Client: The target is YhcF, a GntR-family DNA-binding transcriptional regulator from Microbacteriaceae.

Target sequence: MLITVDPGARASLADQVAAQIRHAIARGEFRNGERLPSARELAAAVDVNMHTVLRAYAQLQDDGLIELRRGRGATVLRSGNASFDRLRSLVVELREQAETLGVPLDDLYAMIKGAR

Starting nanobody, numbered sequentially like the target: QVQLQESGGGLVQAGGSLRLSCTTSGLTFSRTDMSWFRQAPGEEREFVGAISGRRGYTDYADSVKGRFTISRDNAKNTFYLQMNSLKTEDTAVYYCAAQRPSYSDDNVVYYYWGQGTQVTVSS

The two are predicted to dock like this:
């Protein structure tokens, strides 16, 4: 997992960190119960205040994606991964049907964008 | 011995500006992560913003981003909070905090705290 920050962006550093981790979880990059880096480790790697990382982790915990426990660190929840399993499965099915019907990827994107 | 002293608080009208200072001693200031917190009456202490000690990257709570600016002056060992477009909900005691070295839990931040300075924003 590679995390970078843009101190000039509109989003706070905590929001940028949280969004990148949320995206990694959504892409299925973590097993259930897998440990995230400690706040100290991630803060050092990204060069942000350690509190910034803890704010990001708090957002992810509030979203039900991770659990942060004293002494055990931050871990990815089964329920957090499961919240994306249905979506990932539907995306695979959608892509398979588009390929079968000869629908170009750009047309598929347009169909998704127009759907409600 | 680490010491933090806030100053610059006071009474200001909504829409006004104040600049808080935090003078420090006993720290390697240029390498110490610094934060501002605030506590309104009857509320829990809440994060306002922070600056990393290495590159000086700043981060802010959503409620103050765009209105508050954190900076530092390494020559004076002084950490600043510039508060613009102040609102009555910004009324609180403001605390400067310096990150302590942590030797026990890599997911807990331990702080040295200042005494606090009162900011009151009137309508």
């Amino acid at each position: 997992m590679l995390i970078t920050v843009d101190p000039g962006a509109r989003a706070s550093l905590a929001d940028q960190v949280a969004a990148q981790i949320r995206h990694a979880i959504a892409r299925g990059e973590f097993r259930n119960g897998e440990r995230l880096p400690s706040a100290r480790e991630l803060a050092a790697a990204v060069d942000v205040n350690m509190h910034t990382v803890l704010r990001a982790y708090a957002q992810l915990q509030d979203d039900g994606l991770i659990e942060l426990r004293r002494g055990r660190g931050a871990t990815v929840l089964r329920s957090g991964n499961a919240s994306f399993d249905r979506l990932r499965s539907l995306v695979v099915e959608l892509r398979e049907q588009a390929e079968t019907l000869g629908v170009p990827l750009d047309d598929l994107y347009a169909m998704i964008k127009g759907a409600r | 011995q680490v010491q933090l002293q806030e100053s610059g608080g006071g009474l200001v009208q909504a829409g006004g500006s104040l600049r808080l200072s935090c003078t420090t001693s006993g720290l390697t200031f240029s390498r110490t992560d610094m934060s501002w917190f605030r506590q309104a009456p009857g509320e829990e202490r809440e994060f306002v913003g922070a600056i990393s000690g290495r590159r000086g990257y700043t981060d802010y709570a959503d409620s103050v981003k765009g209105r508050f600016t954190i900076s530092r002056d390494n020559a004076k060992n002084t950490f600043y909070l510039q508060m613009n477009s102040l609102k009555t909900e910004d009324t609180a005691v403001y605390y400067c905090a310096a990150q302590r070295p942590s030797y026990s839990d890599d997911n807990v931040v331990y702080y040295y705290w200042g005494q606090g300075t009162q900011v009151t924003v009137s309508s």

Consultant: The structures and binding effects discussed here, however plausible, are computed rather than measured.

Client: What comes of giving the nanobody glutamate in place of Asp33, serine in place of Ile51 and alanine in place of Val109?

Consultant: The modelled interaction gets stronger. In CDR1, Glu33 still rests against target Asn49 and, probably through its longer reach, adds a hydrogen bond to the Met50 backbone. The nanobody's Met34, Ser35 and Ser51 also form hydrogen bonds with Asn49. Ala109 in CDR3 keeps target Met50 but loses Leu54. The changes share the credit, and this becomes the parent sequence.

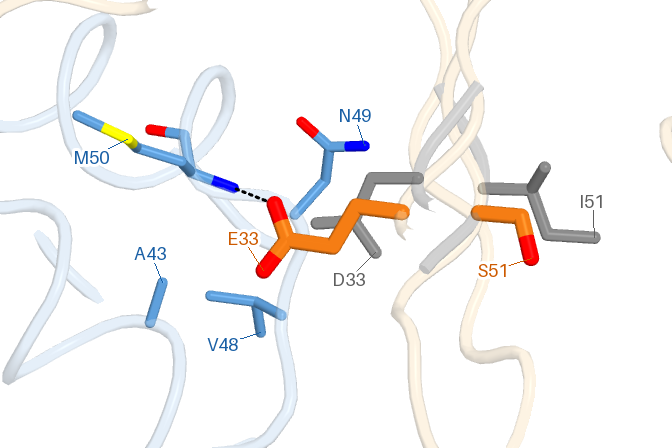
Glutamate in place of Asp33 and serine in place of Ile51 near target Asn49 and Met50, with old side chains gray, new ones orange and target residues blue. These views use one predicted model apiece and draw its polar contacts as dashes; the text follows the consensus of the predictions, so the two can differ.

Client: How about phenylalanine in place of Arg54 and tyrosine in place of Asp59, both in CDR2?

Consultant: Predicted binding is far weaker, with no reliable pose. In the parent sequence, Arg54 lies against target Asp47, while Asp59 hydrogen-bonds to target Thr52 and the Leu13 backbone and forms a salt bridge with target Arg55. Tyrosine lacks that charge and may be too bulky.

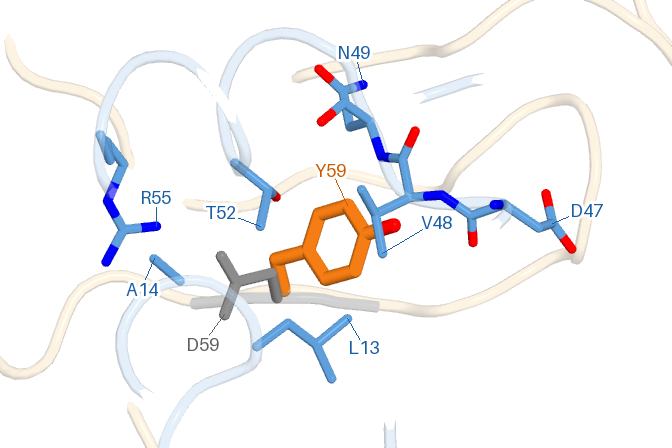
Tyrosine in place of Asp59, overlaid on the parent pose, near target Leu13, Thr52 and Arg55.

Client: And in CDR3, tyrosine in place of Asp106 with lysine in place of Ala109?

Consultant: The modelled interaction weakens sharply, and the placement is uncertain. Tyrosine cannot reproduce Asp106's salt bridge to target Arg40, and lysine brings a long, charged chain where alanine meets the nonpolar target Met50. Either could be responsible.

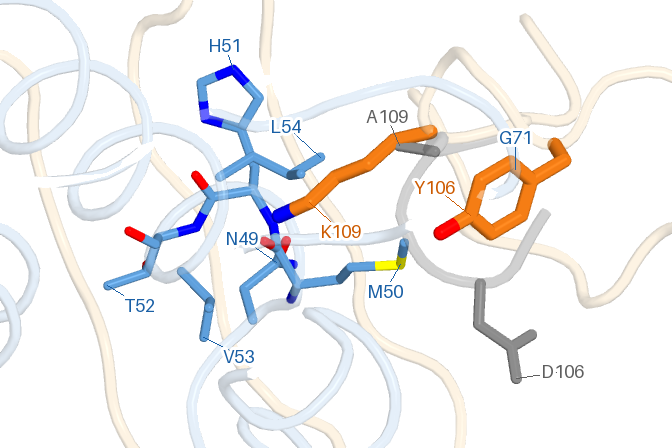
Tyrosine in place of Asp106 and lysine in place of Ala109, overlaid on the parent pose, with target Met50, Leu54 and Gly71.

Client: What about serine in place of Asp59, leucine in place of Arg100 and alanine in place of Pro101?

Consultant: Much weaker in the prediction, with no dependable pose. Serine is small, so losing Asp59's charge and reach seems likelier than crowding. In CDR3, Arg100 binds target Arg40 through its backbone and Pro101 only grazes it, so those changes may alter the loop's shape.

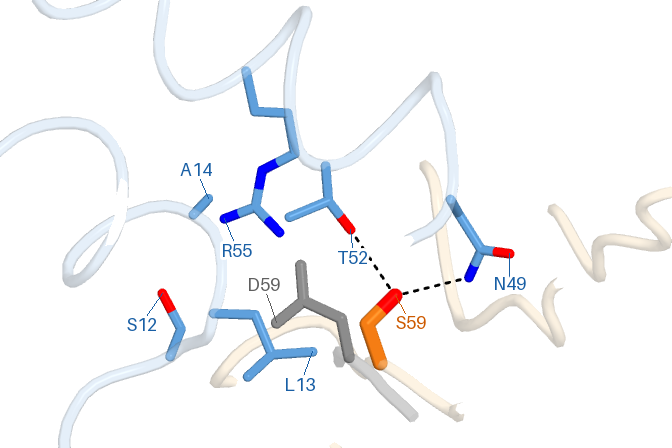
Serine in place of Asp59 near target Leu13, Thr52 and Arg55.

Client: Suppose CDR3 has arginine in place of Asn107, phenylalanine in place of Val108 and asparagine in place of Tyr111.

Consultant: The computed interaction becomes far weaker and lacks a credible pose. Asn107 fits against target Ser38 and Leu68 and hydrogen-bonds to the Ala39 backbone, an arrangement arginine may be too long for. Val108 and Tyr111 make only glancing contact.

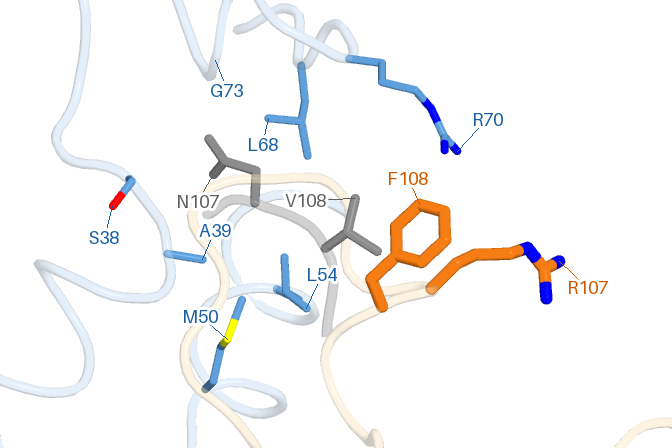
Arginine in place of Asn107 and phenylalanine in place of Val108, overlaid on the parent pose, near target Ala39, Met50 and Leu68.

Client: What happens with arginine in place of Glu33, glycine in place of Pro101 and lysine in place of Tyr111?

Consultant: Predicted binding weakens greatly, leaving the pose unresolved. Arginine's side chain donates hydrogen bonds, so it probably cannot replace Glu33 as an acceptor at the target's Met50 backbone. Glycine may also loosen CDR3, and lysine adds positive charge near target His51.

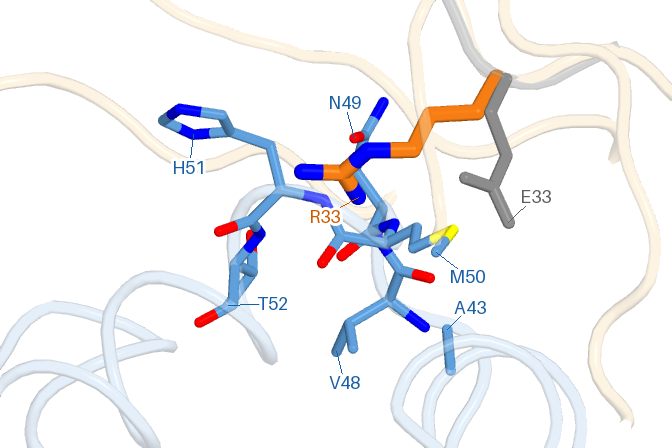
Arginine in place of Glu33, overlaid on the parent pose, near target Asn49, Met50 and His51.

Client: And aspartate in place of Tyr110 with glutamate in place of Tyr111?

Consultant: This makes the modelled interaction stronger. Tyr111 only brushes target His51, whereas Glu111 packs against it and forms a hydrogen bond, a natural pairing of carboxylate and imidazole. Position 110 has no lasting contact either way, so Glu111 is the likelier contributor, though it isn't tested alone. Both carry forward.

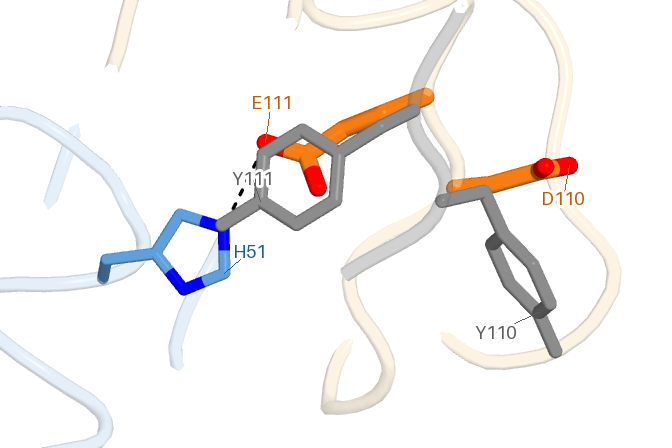
Glutamate in place of Tyr111 and aspartate in place of Tyr110, shown with target His51.

Client: In CDR2, what about histidine in place of Arg54 and asparagine in place of Tyr57?

Consultant: The predicted interaction is essentially unchanged. His54 keeps the packing and backbone hydrogen bond to target Asp47. Asn57 trades the ring's contact with target Val5 and Pro7 for a hydrogen bond to the Asp47 backbone, while the nanobody's Arg55 loses its salt bridge to Asp47. Gains and losses seem to cancel, and the parent sequence stays.

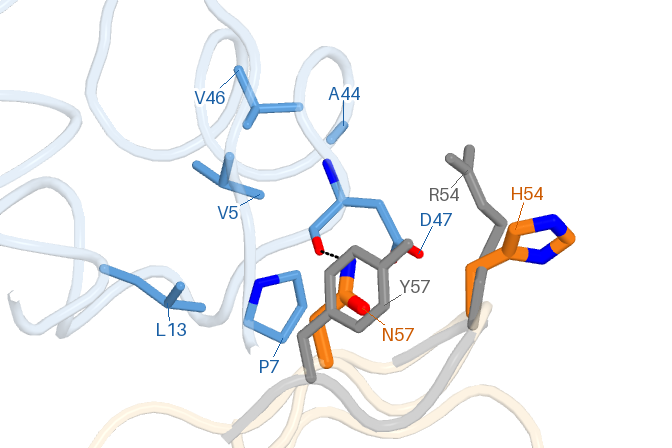
Asparagine in place of Tyr57 and histidine in place of Arg54 near target Val5, Pro7 and Asp47.

Client: How does the nanobody fare with asparagine in place of Ser35, methionine in place of Arg55 and histidine in place of Ala109?

Consultant: Its modelled interaction is much weaker, with no trustworthy pose. Methionine cannot make Arg55's salt bridge to target Asp47. The other changes enlarge small residues close to target His51, so crowding is possible too.

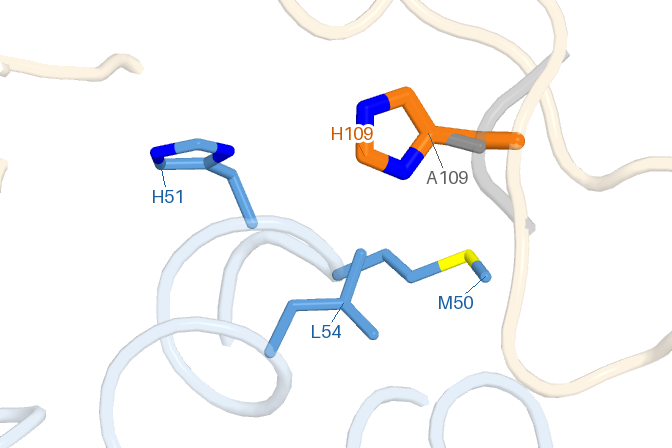
Histidine in place of Ala109 near target Met50, His51 and Leu54.

Client: Consider glycine in place of Asp59 and leucine in place of Asn107.

Consultant: A far weaker interaction is predicted, without a settled pose. Both remove polar groups: Asp59's carboxylate, which engages target Leu13, Ala14, Thr52 and Arg55, and Asn107's amide, which bonds to target Ala39. Leucine resembles asparagine in size but has no hydrogen-bonding side chain.

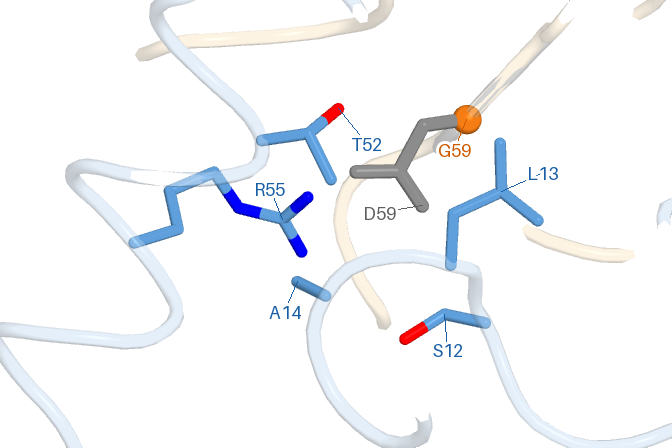
Glycine in place of Asp59, overlaid on the parent pose, near target Leu13, Ala14, Thr52 and Arg55.

Client: What of serine in place of Ala50, aspartate in place of Ser51 and histidine in place of Asn107?

Consultant: The computed interaction gets much weaker. Positions 50 and 51 keep their contacts with target Asn49, but neighbouring Ser52 loses its hold on target Asp47. His107 meets target Tyr57 and Gly73 instead of Ser38, Ala39 and Leu68. Both CDR2 and CDR3 therefore seem disturbed.

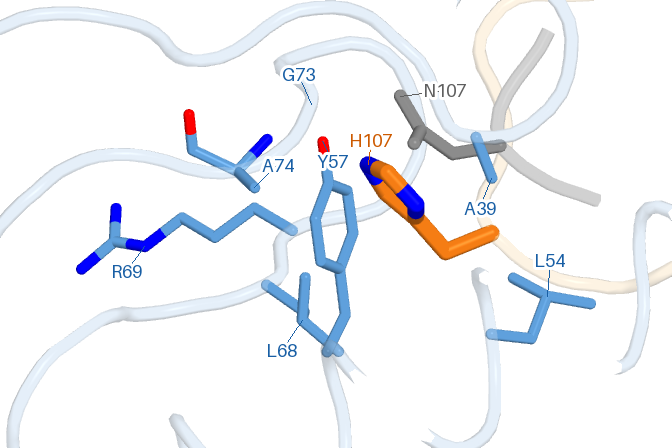
Histidine in place of Asn107 near target Ala39, Tyr57, Leu68 and Gly73.

Client: And glycine in place of Ser52 with glutamine in place of Asp110?

Consultant: Modelled binding weakens considerably. Ser52 hydrogen-bonds to both the side chain and backbone of target Asp47 and rests on Val48, whereas glycine merely skims Asn49. Position 110 still makes no stable contact, which points to the missing serine hydroxyl as the likelier cause.

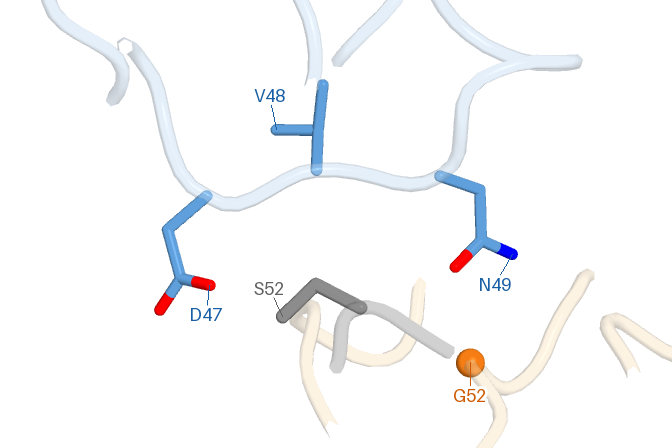
Glycine in place of Ser52 near target Asp47, Val48 and Asn49.

Client: What about tryptophan in place of Glu33 and isoleucine in place of Asp59?

Consultant: The predicted interaction is far weaker, and no pose is convincing. Hydrophobic side chains replace the carboxylates facing the target's Met50 and Leu13 backbones. They would probably cover those polar groups without satisfying them.

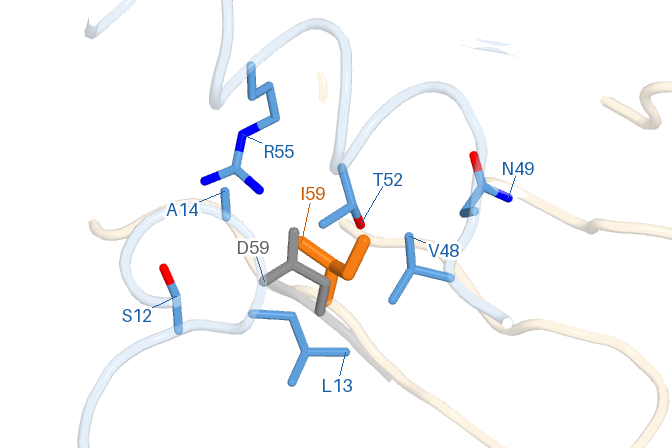
Isoleucine in place of Asp59, overlaid on the parent pose, near target Leu13, Thr52 and Arg55.

Client: Suppose we have glycine in place of Ser35, arginine in place of Ser51 and proline in place of Asp59.

Consultant: That gives a much weaker modelled interaction and a doubtful placement. Ser35 hardly meets the target, and Ser51 binds target Asn49 through its backbone, which arginine could also do. Proline is the main suspect, since it removes Asp59's polar network and may distort the strand.

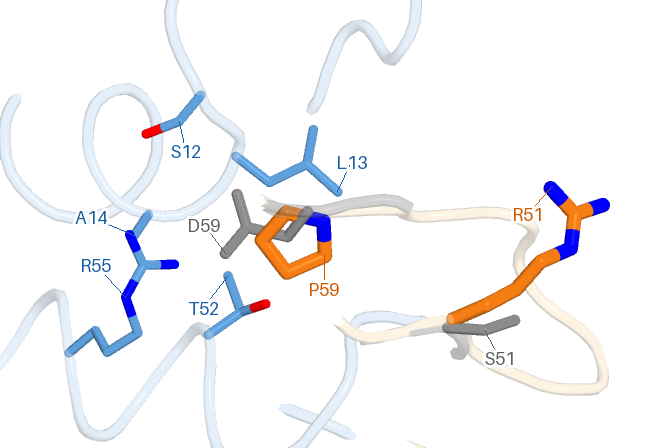
Proline in place of Asp59 and arginine in place of Ser51, overlaid on the parent pose, with target Leu13, Thr52 and Arg55.

Client: How about phenylalanine in place of Glu33 and serine in place of Arg54?

Consultant: Computed binding is greatly weakened, with no secure pose. Phenylalanine cannot make Glu33's hydrogen bond to target Met50. Serine could keep position 54's backbone bond to target Asp47, but offers less surface to pack against it.

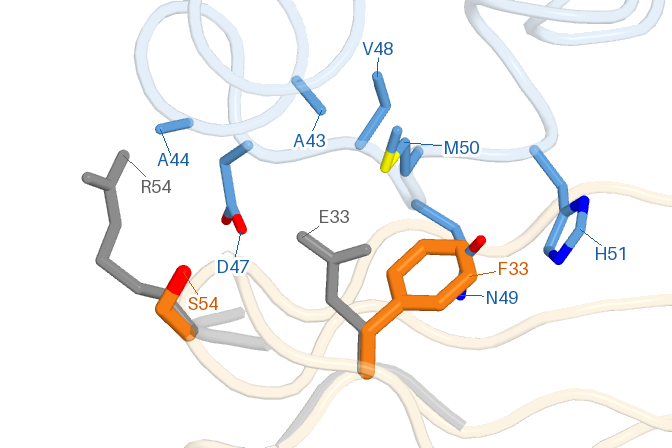
Phenylalanine in place of Glu33 and serine in place of Arg54, overlaid on the parent pose, near target Asp47, Asn49 and Met50.

Client: And arginine in place of Gly53, asparagine in place of Tyr57 and proline in place of Gln99?

Consultant: The modelled interaction strengthens. Asn57 bonds to the target's Asp47 backbone, this time retaining contact with Pro7. The nanobody's Ala109 settles against target Met50, and its Lys65 reaches the target's Ala9 backbone. Arg53 only grazes target Asp47 and Pro99 has no persistent contact, so their roles are unclear. Since Asn57 brings no net gain alongside His54, the credit goes to the combination, which becomes the parent sequence.

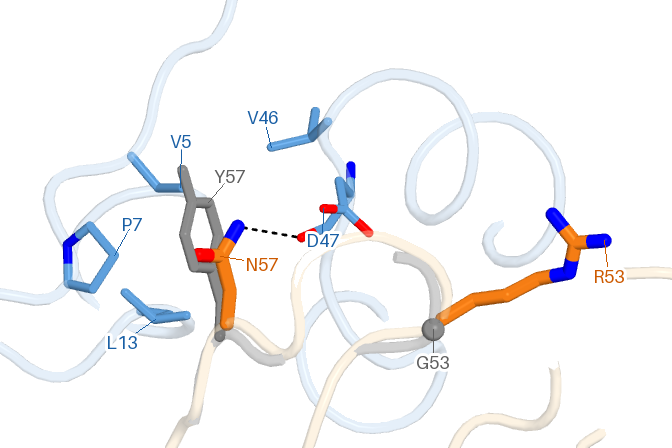
Asparagine in place of Tyr57 and arginine in place of Gly53 near target Pro7 and Asp47.

Client: What about isoleucine in place of Ser51, glycine in place of Arg53 and glycine in place of Asn107?

Consultant: The predicted interaction gets weaker. Gly107 gives up the bond to target Ala39 and the packing on Ser38 and Leu68, and nearby Asp105 loses its bond to target Gly71. The reversions at 51 and 53 keep their own contacts, so the CDR3 losses seem the likelier cause.

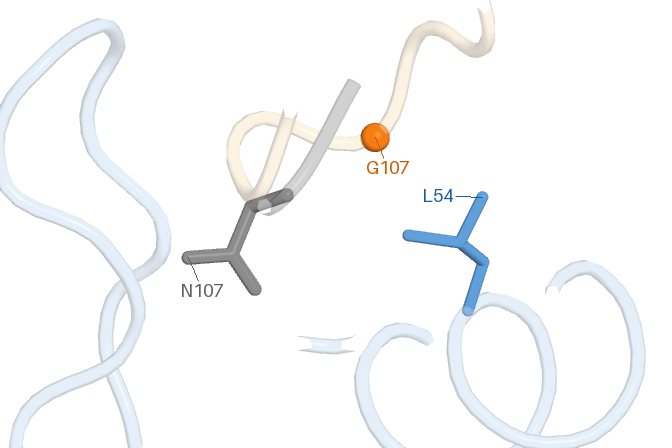
Glycine in place of Asn107 near target Leu54, with the parent nanobody overlaid on the new pose.

Client: And arginine in place of Ser51, glutamate in place of Asp105 and isoleucine in place of Val108?

Consultant: Weaker, according to the prediction. Arg51 keeps the backbone bond to target Asn49, Glu105 keeps the bond to target Gly71 and adds contact with Arg70, and Ile108 stays peripheral. Only Ala109's packing on target Met50 is lost, so the contacts don't fully explain the result.

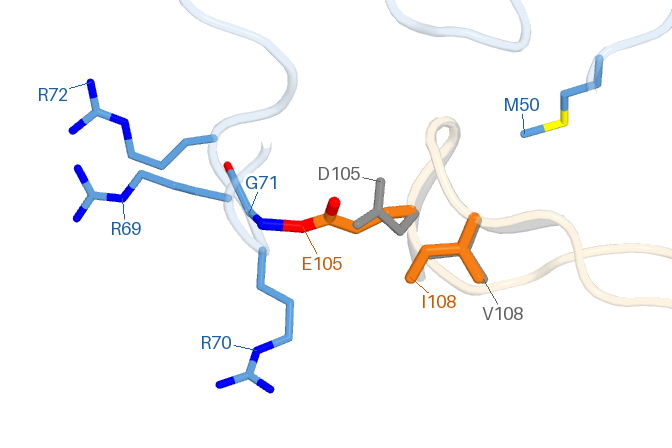
Glutamate in place of Asp105 and isoleucine in place of Val108 near target Met50, Arg70 and Gly71.

Client: Which candidate is best overall?

Consultant: The one carrying Glu33, Ser51, Arg53, Asn57, Pro99, Ala109, Asp110 and Glu111. Its modelled interaction is far stronger than the starting nanobody's, and its pose is predicted with confidence.

Its sequence is: QVQLQESGGGLVQAGGSLRLSCTTSGLTFSRTEMSWFRQAPGEEREFVGASSRRRGNTDYADSVKGRFTISRDNAKNTFYLQMNSLKTEDTAVYYCAAPRPSYSDDNVADEYWGQGTQVTVSS

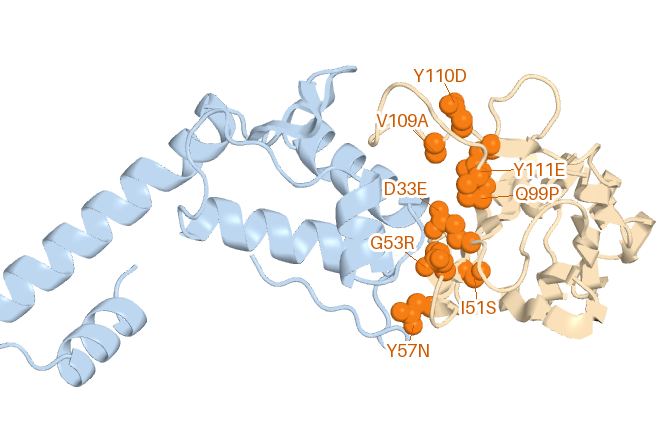
The whole final complex, with the target pale blue, the nanobody pale orange and side chains that differ from the start as orange spheres.

Client: So what does this target want from a binder?

Consultant: The predictions favor well-placed polar side chains. On the nanobody, that means acids at 33 for the target's Met50 backbone, at 59 for its Leu13, Thr52 and Arg55, at 106 for its Arg40 and at 111 for its His51. Ser52, Arg55 and Asn57 gather around target Asp47, while Asn107 supplies a compact amide for the target's Ala39 backbone. Framework Phe37 and Phe47 add aromatic packing on target His51, and a small residue suits position 109 beside target Met50.

The predictions disfavor replacing Asp59 or Asn107, putting aromatic or positive residues at 33, removing Ser52's hydroxyl and adding bulk at 109. Every candidate combines changes, so the lessons about single positions remain inferences, best supported at 33, 59 and 107, where several different replacements all accompany weaker modelled binding.